The starting design is a nanobody that sits against a mostly helical surface of a nuclease from Thalassospira, touching it with all three CDR loops and part of its framework. Structures and outcomes here are computed, with each verdict coming from a model's assessment of the interface and none from an experiment.

Target sequence: MNKGVRRSNPEEIIHRSVVQYLNCVLPAGVIFFHPANGGVRSKAEGGIFKALGVKAGTPDLVFILPGGRTAFAEIKGPNGSLSKTQKMFRDDALALGCAWVEVRSIDDMKDALTEWGILQ

Starting nanobody: QVQLVETGGGLVQAGGSLRLSCAASGNIDDDWLMGWFRQAPGKQRELVAAILIVGTPIYADSVKGRFTISRDNTKGSVYLQMNSLKPEDTAVYYCAAQEDTLVGNPEFYWGRGTQVTVSS

In silico complex, binder last:
């Protein structure tokens, strides 16, 4: 938001700060992105995105790590909890050998990067 | 366009202090990431400290407790107070800024850098 302060909910602020943090600390060769799953939508728009392959419960951040490893981060505000579809995605991703983390702060993201061997 | 100009570098004895200043020209909002990176000879550029969205400061582990980052939004300036300096802090220090935007892949704006040399 370059047009002055538009204070989003706490979860969006955490999400944006995590992205800023990642831009400061990630080494070359690590890819991350936010899947464009999209905000508030009409039923007609929701149907179109589903037909294009948008998947419910997909985490806020996807990481491609050295060695072709995949990791996910779900951003949550202080009072947020995982939805049923987010829990199902988590369980499926873990069963496939991906990493998955819930992130509520910069420190959570730092800990995850350390566990993944990206930061020392 | 944004231009960043660093001042305050120099030669200092170990245990001493320096304060770096960075003046930004152009439109910088409170939401922009602003911070300091450094590069020692033969090493990669690394984060020293940054101020993220909502004023959250982050620090490299190697400088925590010794360096303090601050920002004066009325002047578009960011500062790095460096105390208890060690020879290992010798590097070129770069001011950096990154736009918080919903569009594109924002790149860092970089200053020209200021040399900090810490002698034993």
């Amino acid at each position: 938001m370059n047009k002055g302060v538009r204070r989003s909910n706490p979860e969006e602020i955490i999400h944006r700060s995590v992205v800023q943090y990642l831009n400061c600390v990630l080494p070359a060769g690590v890819i991350f992105f936010h899947p464009a799953n999209g905000g508030v939508r009409s039923k007609a728009e929701g149907g179109i995105f589903k037909a294009l392959g948008v998947k419910a419960g997909t985490p806020d951040l996807v990481f491609i790590l050295p060695g072709g490893r995949t990791a996910f981060a779900e951003i949550k505000g202080p009072n947020g909890s995982l939805s049923k579809t987010q829990k199902m995605f988590r369980d499926d991703a873990l069963a496939l050998g991906c990493a998955w983390v819930e992130v509520r702060s910069i420190d959570d993201m730092k800990d995850a990067l350390t566990e993944w061997g990206i930061l020392q | 366009q944004v231009q960043l100009v660093e001042t305050g570098g120099g030669l200092v004895q170990a245990g001493g202090s320096l304060r770096l200043s960075c003046a930004a020209s152009g439109n910088i909002d409170d939401d922009w990431l602003m911070g300091w990176f450094r590069q020692a000879p033969g090493k990669q550029r690394e984060l020293v400290a940054a101020i993220l969205i909502v004023g959250t400061p982050i620090y490299a582990d190697s400088v925590k407790g010794r360096f303090t980052i601050s920002r004066d939004n009325t002047k578009g300036s960011v500062y790095l107070q460096m105390n208890s300096l060690k020879p290992e802090d010798t590097a070129v220090y770069y001011c950096a800024a990154q736009e918080d935007t919903l569009v594109g892949n924002p790149e860092f704006y970089w200053g020209r850098g200021t040399q900090v040399t810490v002698s034993s």

Residues are numbered sequentially along each chain, not by an antibody scheme. The nanobody's Asp31 and Asp100 form salt bridges with target Arg16, and its Leu33, Leu52, Ile53 and Ile58 cover a stretch from target Arg16 to Cys24. This is our first working design.

What happens if we change Trp32 to Tyr and Leu33 to Ile in CDR1, and Phe108 to Tyr in CDR3?

Prediction: Binding is much weaker. In the working design, Trp32 grazes target Gln20, Leu33 rests on target Gln20 and Cys24, and Phe108 lies against target Asn23. The model cannot place this variant reliably, so even these conservative swaps have no new contacts to inspect.

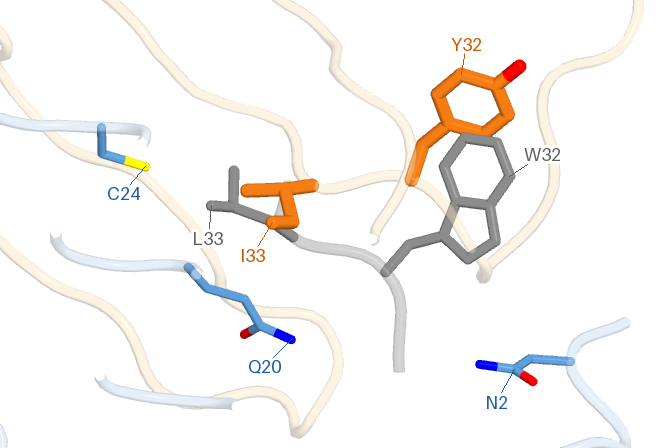
Leu33 to Ile and Trp32 to Tyr near target Gln20 and Cys24, with old side chains gray, new ones orange and target residues blue. In every panel, a dashed line is a polar contact in that particular model; the text follows the consensus of the predictions, so the two can differ.

How about Asp31 to Glu and Leu33 to Pro in CDR1, with Ile58 to Asp in CDR2?

Prediction: The variant is far less likely to bind, by the model, and its position is uncertain. Glu keeps the charge with which Asp31 pairs with target Arg16, but alters its reach. Pro may distort the backbone, while Asp brings charge to where Ile58 covered target Tyr21 and Cys24.

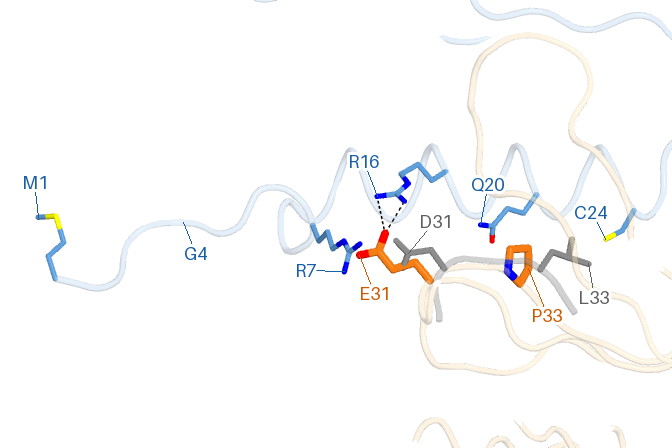
Asp31 to Glu and Leu33 to Pro, shown with target Arg16, Gln20 and Cys24.

Suppose we take Asp31 to Gly and, in CDR2, Leu52 to Trp and Val54 to Glu?

Prediction: Expected affinity falls sharply, and no dependable pose emerges. Gly cannot make the salt bridge to target Arg16. Trp may crowd the space Leu52 fills among target Gln20, Tyr21 and Ile106, and Glu replaces a nonpolar neighbour of target Ile13.

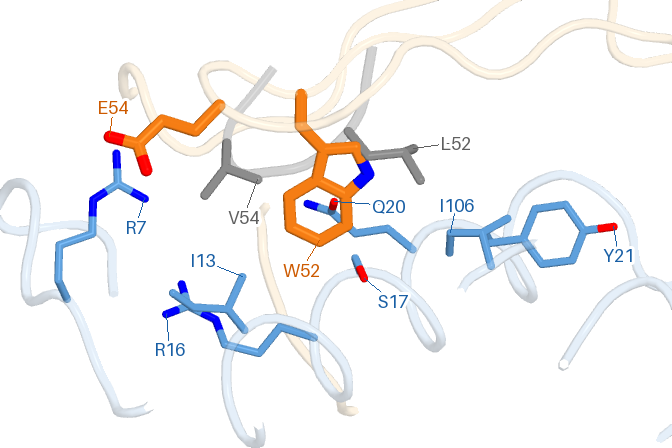
Leu52 to Trp and Val54 to Glu, laid onto the earlier pose beside target Ile13, Gln20, Tyr21 and Ile106.

What of Leu52 to Val and Ile53 to Ser in CDR2, plus Leu102 to Ile in CDR3?

Prediction: Binding is greatly reduced, with no trustworthy placement. Ile53 lay across target Arg16, Ser17 and Gln20, so shortening both it and Leu52 plausibly leaves this helix poorly covered. Leu102 had no lasting contact to lose.

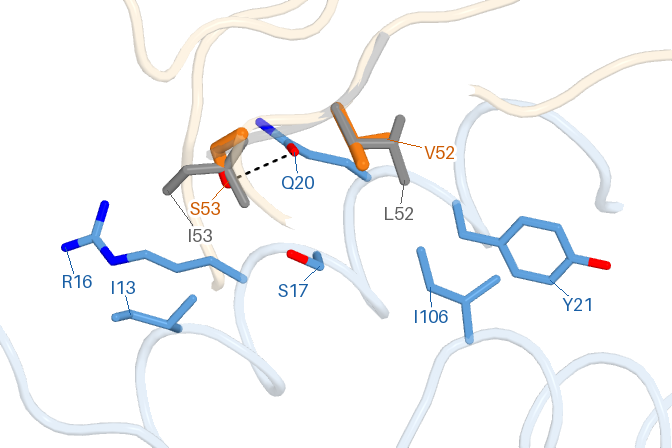
Ile53 to Ser and Leu52 to Val, with target Arg16, Ser17, Gln20 and Tyr21.

How does the design respond to Leu33 to Val, Ala50 to Gly in CDR2, and Phe108 to Tyr?

Prediction: These swaps are expected to reduce affinity greatly. Val33 keeps target Gln20 but not Cys24, Gly50 loses Ala's light touch on that cysteine, and Tyr108 only brushes target Asn23 and Cys24. Framework Phe37 and CDR3's Gln98 also lose their contacts there. This end of the site appears to loosen, despite a new salt bridge from Asp29 to target Lys3.

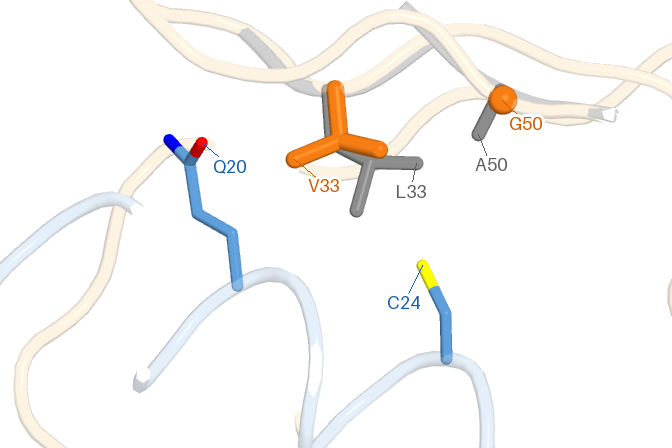
Leu33 to Val and Ala50 to Gly beside target Gln20 and Cys24.

What if all the swaps fall in CDR3: Gln98 to Tyr, Asp100 to Trp and Leu102 to Ile?

Prediction: Binding comes out much weaker. Tyr98 preserves Gln's hydrogen bond and packing with target Asn23, and position 102 stays clear. Trp100 leans on target Arg16 but cannot pair with its charge, a likely cost. Leu52 also slips from target Tyr21, and Ile58 from target Cys24.

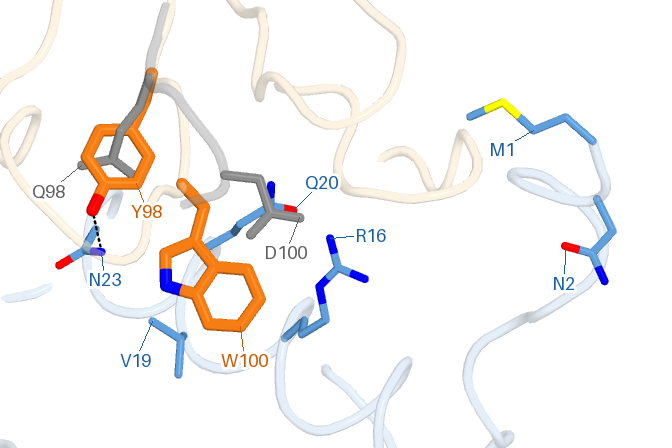
Asp100 to Trp and Gln98 to Tyr, with target Arg16, Gln20 and Asn23.

And Leu33 to Asn, Leu52 to Thr, Gln98 to Tyr and, also in CDR3, Glu99 to Leu?

Prediction: By the model, binding is far less likely, and the pose is unresolved. Both leucines that flanked target Gln20 become polar, which may remove useful nonpolar cover. Glu99 made no steady contact, and the effect of Tyr98 cannot be separated out.

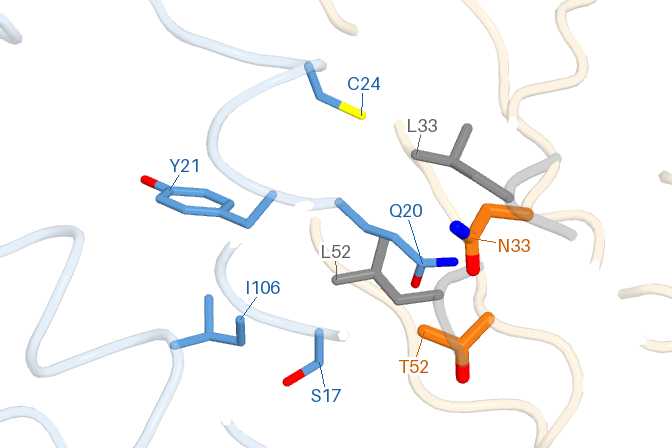
Leu52 to Thr and Leu33 to Asn, overlaid on the earlier pose near target Gln20, Tyr21 and Cys24.

Where do Leu33 to Ile, Asp100 to Ser and Leu102 to Phe take us?

Prediction: Binding is reduced by a wide margin. Phe102 newly reaches target Arg16 and Val19, but Ser100 merely skims target Arg16 and Gln20, and Ile33 retains only target Gln20. Added packing apparently does not make up for the losses, which again include the salt bridge.

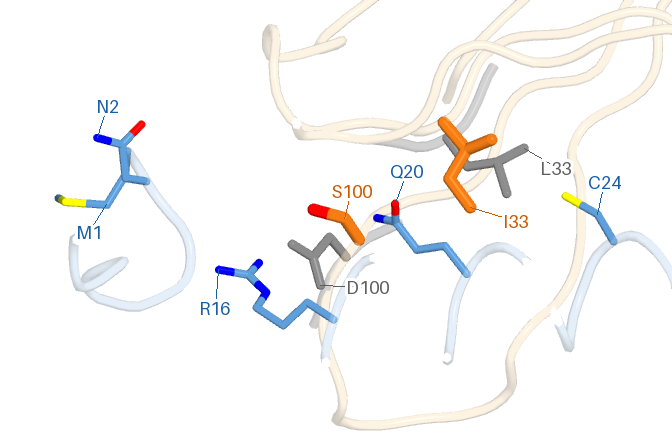
Leu33 to Ile and Asp100 to Ser, shown with target Arg16, Gln20 and Cys24.

What follows from Leu33 to Ala, Gln98 to Leu and, in CDR2, Thr56 to Ile and Ile58 to Val?

Prediction: Binding is stronger, and this variant becomes the working design. The pose shifts. Ala33 keeps target Gln20 and gives up Cys24, so losing that contact need not be harmful. Val58 holds target Tyr21 and trades Cys24 for Ile106, while Ile56 lightly touches target Ile13, Ser17 and Ile106, where Thr made no steady contact. Leu98 drops the hydrogen bond to target Asn23 but packs against it and target Gln20.

Elsewhere, Leu47 gains target Val25, Leu52 gains target Ser17, and Asp29 pairs with target Lys3. Smaller side chains at 33 and 58 may let the nanobody settle differently, though no single swap can take the credit.

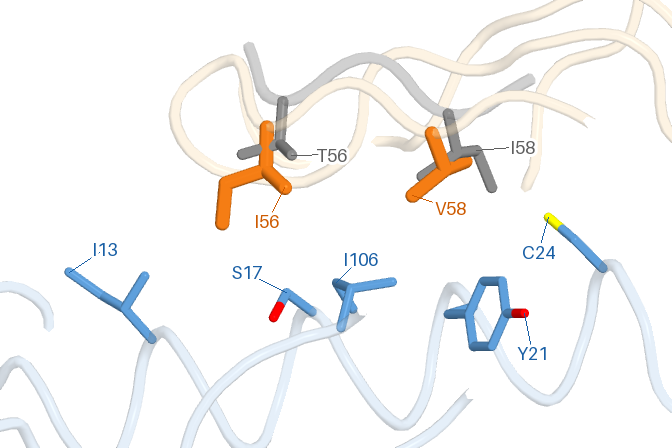
Ile58 to Val and Thr56 to Ile, with target Ile13, Ser17, Tyr21 and Ile106.

From this design, what about Ile53 to Arg and Tyr59 to His in CDR2, with Leu98 to Phe?

Prediction: Binding is weaker. Arg53 keeps Ile's packing and backbone hydrogen bond but brings a positive charge close to target Arg16, suggesting repulsion. Asp31 and Asp29 lose their salt bridges. Phe98 reaches target Cys24 as Phe108 loses it, and His59, like Tyr, only grazes target Lys110.

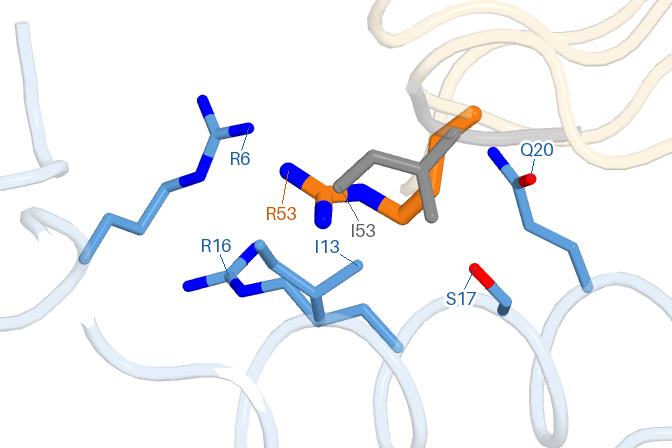
Ile53 to Arg beside target Arg16, Ser17 and Gln20.

How would Ile56 to Glu, Leu98 to Gln, Asp100 to Asn and Phe108 to Tyr fare?

Prediction: Affinity is expected to drop steeply, and the model settles on no clear pose. Asn lacks the charge Asp100 offered target Arg16. The other swaps add polarity near target Ile13, Gln20 and Cys24, which may also contribute.

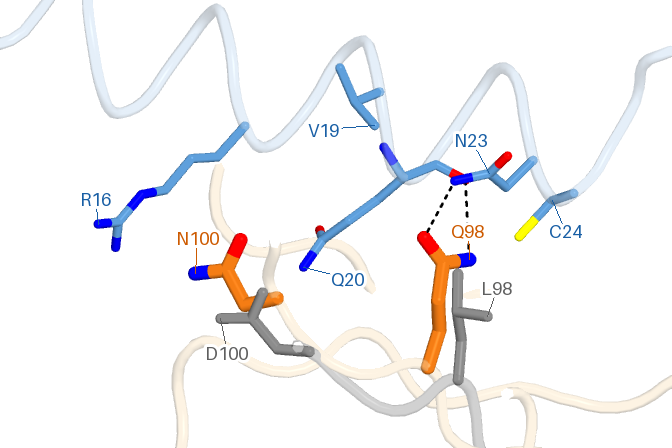
Leu98 to Gln and Asp100 to Asn, with target Arg16, Gln20 and Asn23.

What should we expect of Trp32 to Glu, Leu52 to Arg, Leu98 to Met and Phe108 to Leu?

Prediction: The variant is much less likely to bind and cannot be positioned with confidence. Arg puts a long, charged side chain where Leu52 met target Tyr21 and Ile106, a probable mismatch. The rings that lay near target Gln20 and against target Asn23 and Cys24 are gone too.

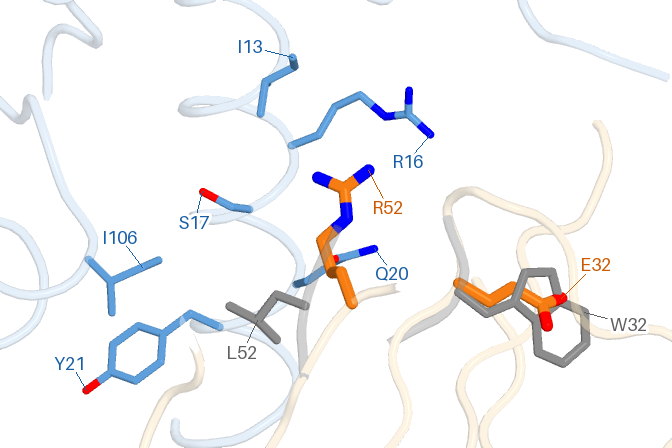
Leu52 to Arg and Trp32 to Glu, laid onto the earlier pose near target Gln20, Tyr21 and Ile106.

And if we make Trp32 to Leu, Leu52 to Lys and Val58 to Tyr?

Prediction: Binding is far weaker, again without a reliable pose. Leu52 and Val58 shared target Tyr21 and Ile106, a patch that probably suits neither Lys's charge nor Tyr's bulk. Trp32 touched the target only lightly, so its part is unclear.

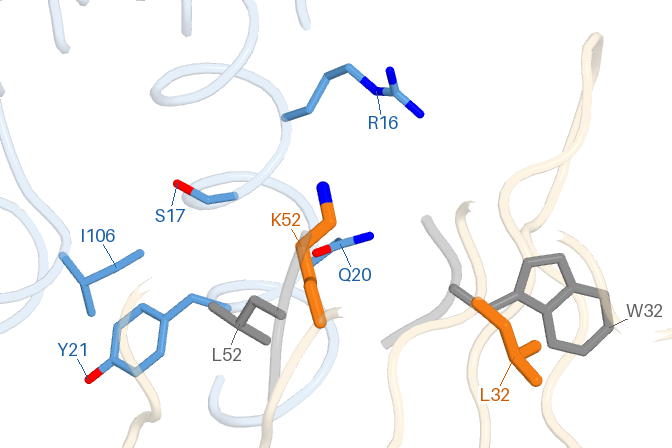
Leu52 to Lys and Trp32 to Leu, superimposed on the earlier pose with target Gln20, Tyr21 and Ile106.

What do Val58 to Trp, Tyr59 to Asp, Leu98 to Tyr and Phe108 to Tyr give?

Prediction: The model expects a large loss of affinity and offers no firm placement. Asp59 could in principle attract nearby target Lys110. However, large rings replace Val58 against target Tyr21 and Leu98 against target Gln20, and they may not fit.

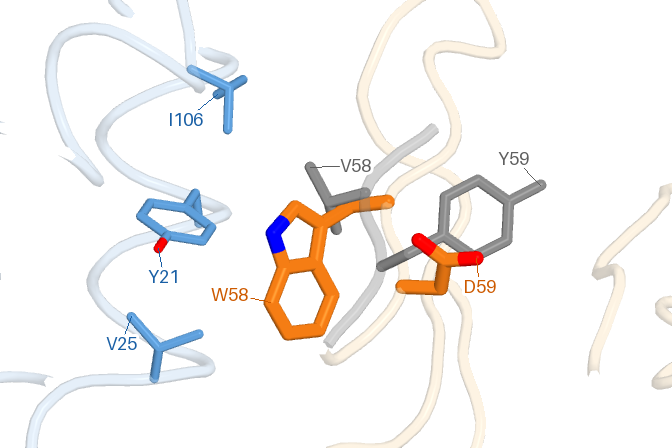
Val58 to Trp and Tyr59 to Asp, with target Tyr21, Val25 and Ile106.

How about Leu52 to Asn, Ile53 to Phe, Leu102 to Met and Phe108 to Asp?

Prediction: Binding is heavily reduced, and the pose is in doubt. Asn52 and Asp108 replace nonpolar cover for target Tyr21 and Cys24, respectively, while Phe53 adds bulk by target Arg16. Every variant replacing Leu52 has lost its pose, suggesting that leucine's shape matters, although other swaps always came along.

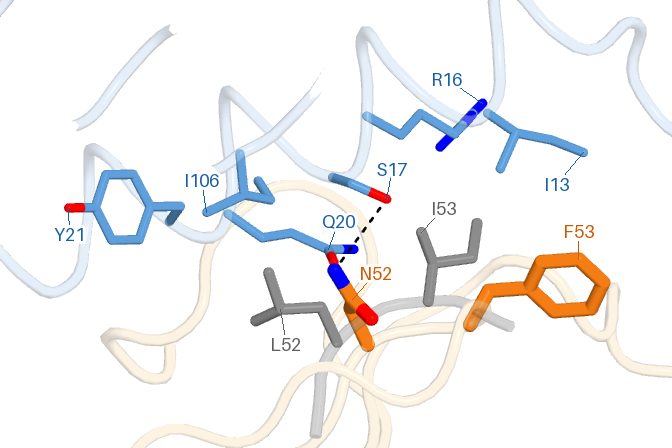
Ile53 to Phe and Leu52 to Asn beside target Arg16, Ser17, Gln20 and Tyr21.

What comes of Val54 to Gly and Pro57 to Ile in CDR2, with Glu107 to Ile in CDR3?

Prediction: This set is expected to enhance affinity, and all three swaps join the working design. Gly54 only brushes target Ile13, which Val packed against, and Leu52 lets go of target Gln20. Positions 57 and 107 make no steady contact before or after. The contacts do not explain the gain, though a change in loop shape is possible.

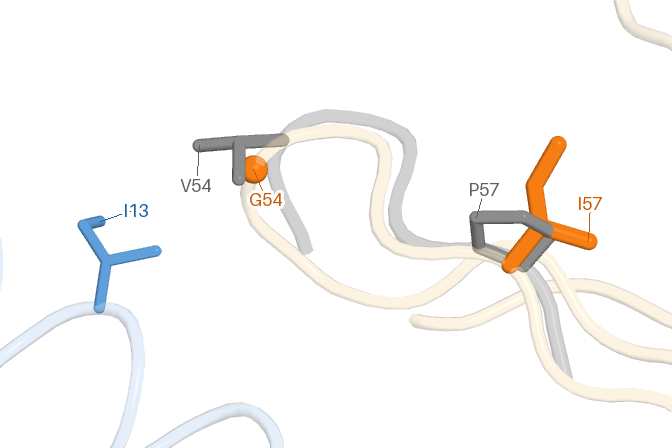
Val54 to Gly and Pro57 to Ile, with target Ile13.

Building on that, what of Asp29 to Tyr in CDR1, Leu98 to Phe and Asp100 to Lys?

Prediction: Binding is weaker. Lys100 turns the salt bridge with target Arg16 into a meeting of like charges, a plausible penalty. Tyr29 loses Asp's faint contact with target Lys3. Phe98 again reaches target Cys24 while Phe108 loses it, hinting that the rings compete.

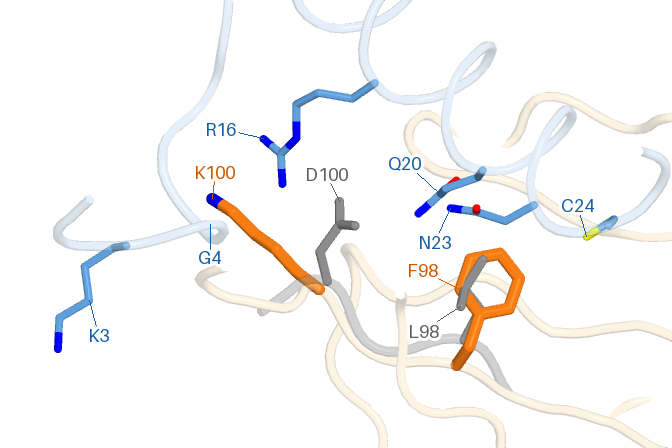
Leu98 to Phe and Asp100 to Lys, with target Arg16, Gln20 and Cys24.

Suppose we choose Asp29 to Thr, Asp31 to Tyr, Ala33 to Arg and Leu98 to Thr?

Prediction: The model finds binding far less likely. Tyr31 forfeits both the salt bridge to target Arg16 and the backbone hydrogen bond to target Gln20, probably a major loss. Thr29 and Thr98 fall out of contact, and Ile53 leaves target Ile13. Arg33 still meets target Gln20, and Tyr59 gains a backbone hydrogen bond to target Lys110, but these do not compensate.

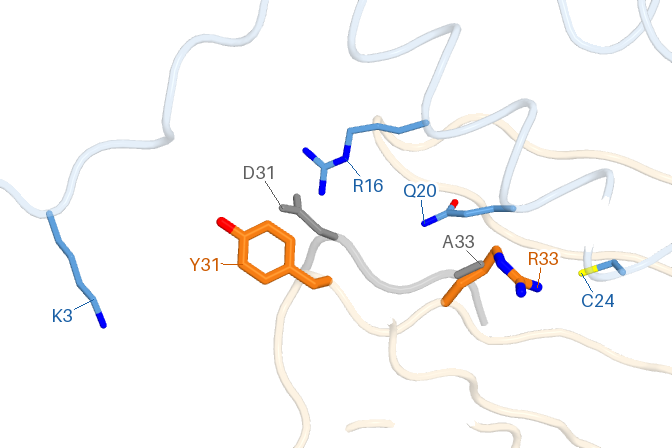
Asp31 to Tyr and Ala33 to Arg near target Arg16, Gln20 and Cys24.

What happens with Ile56 to Phe, Leu98 to Arg, Asp100 to Asn and Leu102 to Ile?

Prediction: Binding is much reduced. Phe56 packs against target Ile14 and Ser17, more firmly than Ile touched the target, and position 102 stays clear. Arg98 meets target Asn23 instead of Gln20, and neutral Asn100 barely reaches target Arg16. Once more, extra packing seems unable to offset losses that include this charge pair.

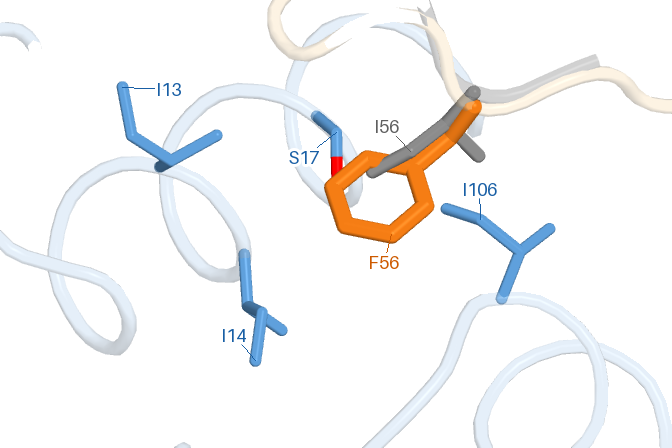
Ile56 to Phe among target Ile13, Ile14, Ser17 and Ile106.

The best design overall carries Leu33 to Ala, Thr56 to Ile, Ile58 to Val and Gln98 to Leu, followed by Val54 to Gly, Pro57 to Ile and Glu107 to Ile. Its predicted binding is far stronger than that of the start, and its interface is modelled with confidence.

Final nanobody: QVQLVETGGGLVQAGGSLRLSCAASGNIDDDWAMGWFRQAPGKQRELVAAILIGGIIVYADSVKGRFTISRDNTKGSVYLQMNSLKPEDTAVYYCAALEDTLVGNPIFYWGRGTQVTVSS

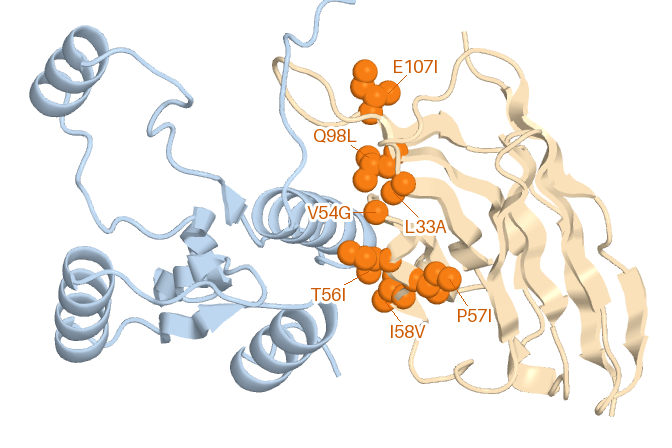
The whole final complex, with the target pale blue, the nanobody pale orange and side chains that differ from the start as orange spheres.

So what does this target want? The predictions favor aspartates at binder positions 31 and 100 facing target Arg16, with Asp31 and Ile53 making backbone hydrogen bonds to target Gln20. They favor compact nonpolar side chains along the helix: Ile53 over target Ile13 to Gln20, Leu52 and Val58 against target Tyr21 and Ile106, and Ala33 and Leu98 beside target Gln20. Phe108 covers target Asn23 and Cys24, while framework Phe37 and Leu47 also meet that cysteine and Asp61 pairs with target Lys110.

They argue against positive charge near target Arg16, giving up either aspartate for extra packing, replacing Leu52 or Phe108, and putting charge or large rings at 58. Because the swaps always came in groups, these preferences are inferences from recurring patterns.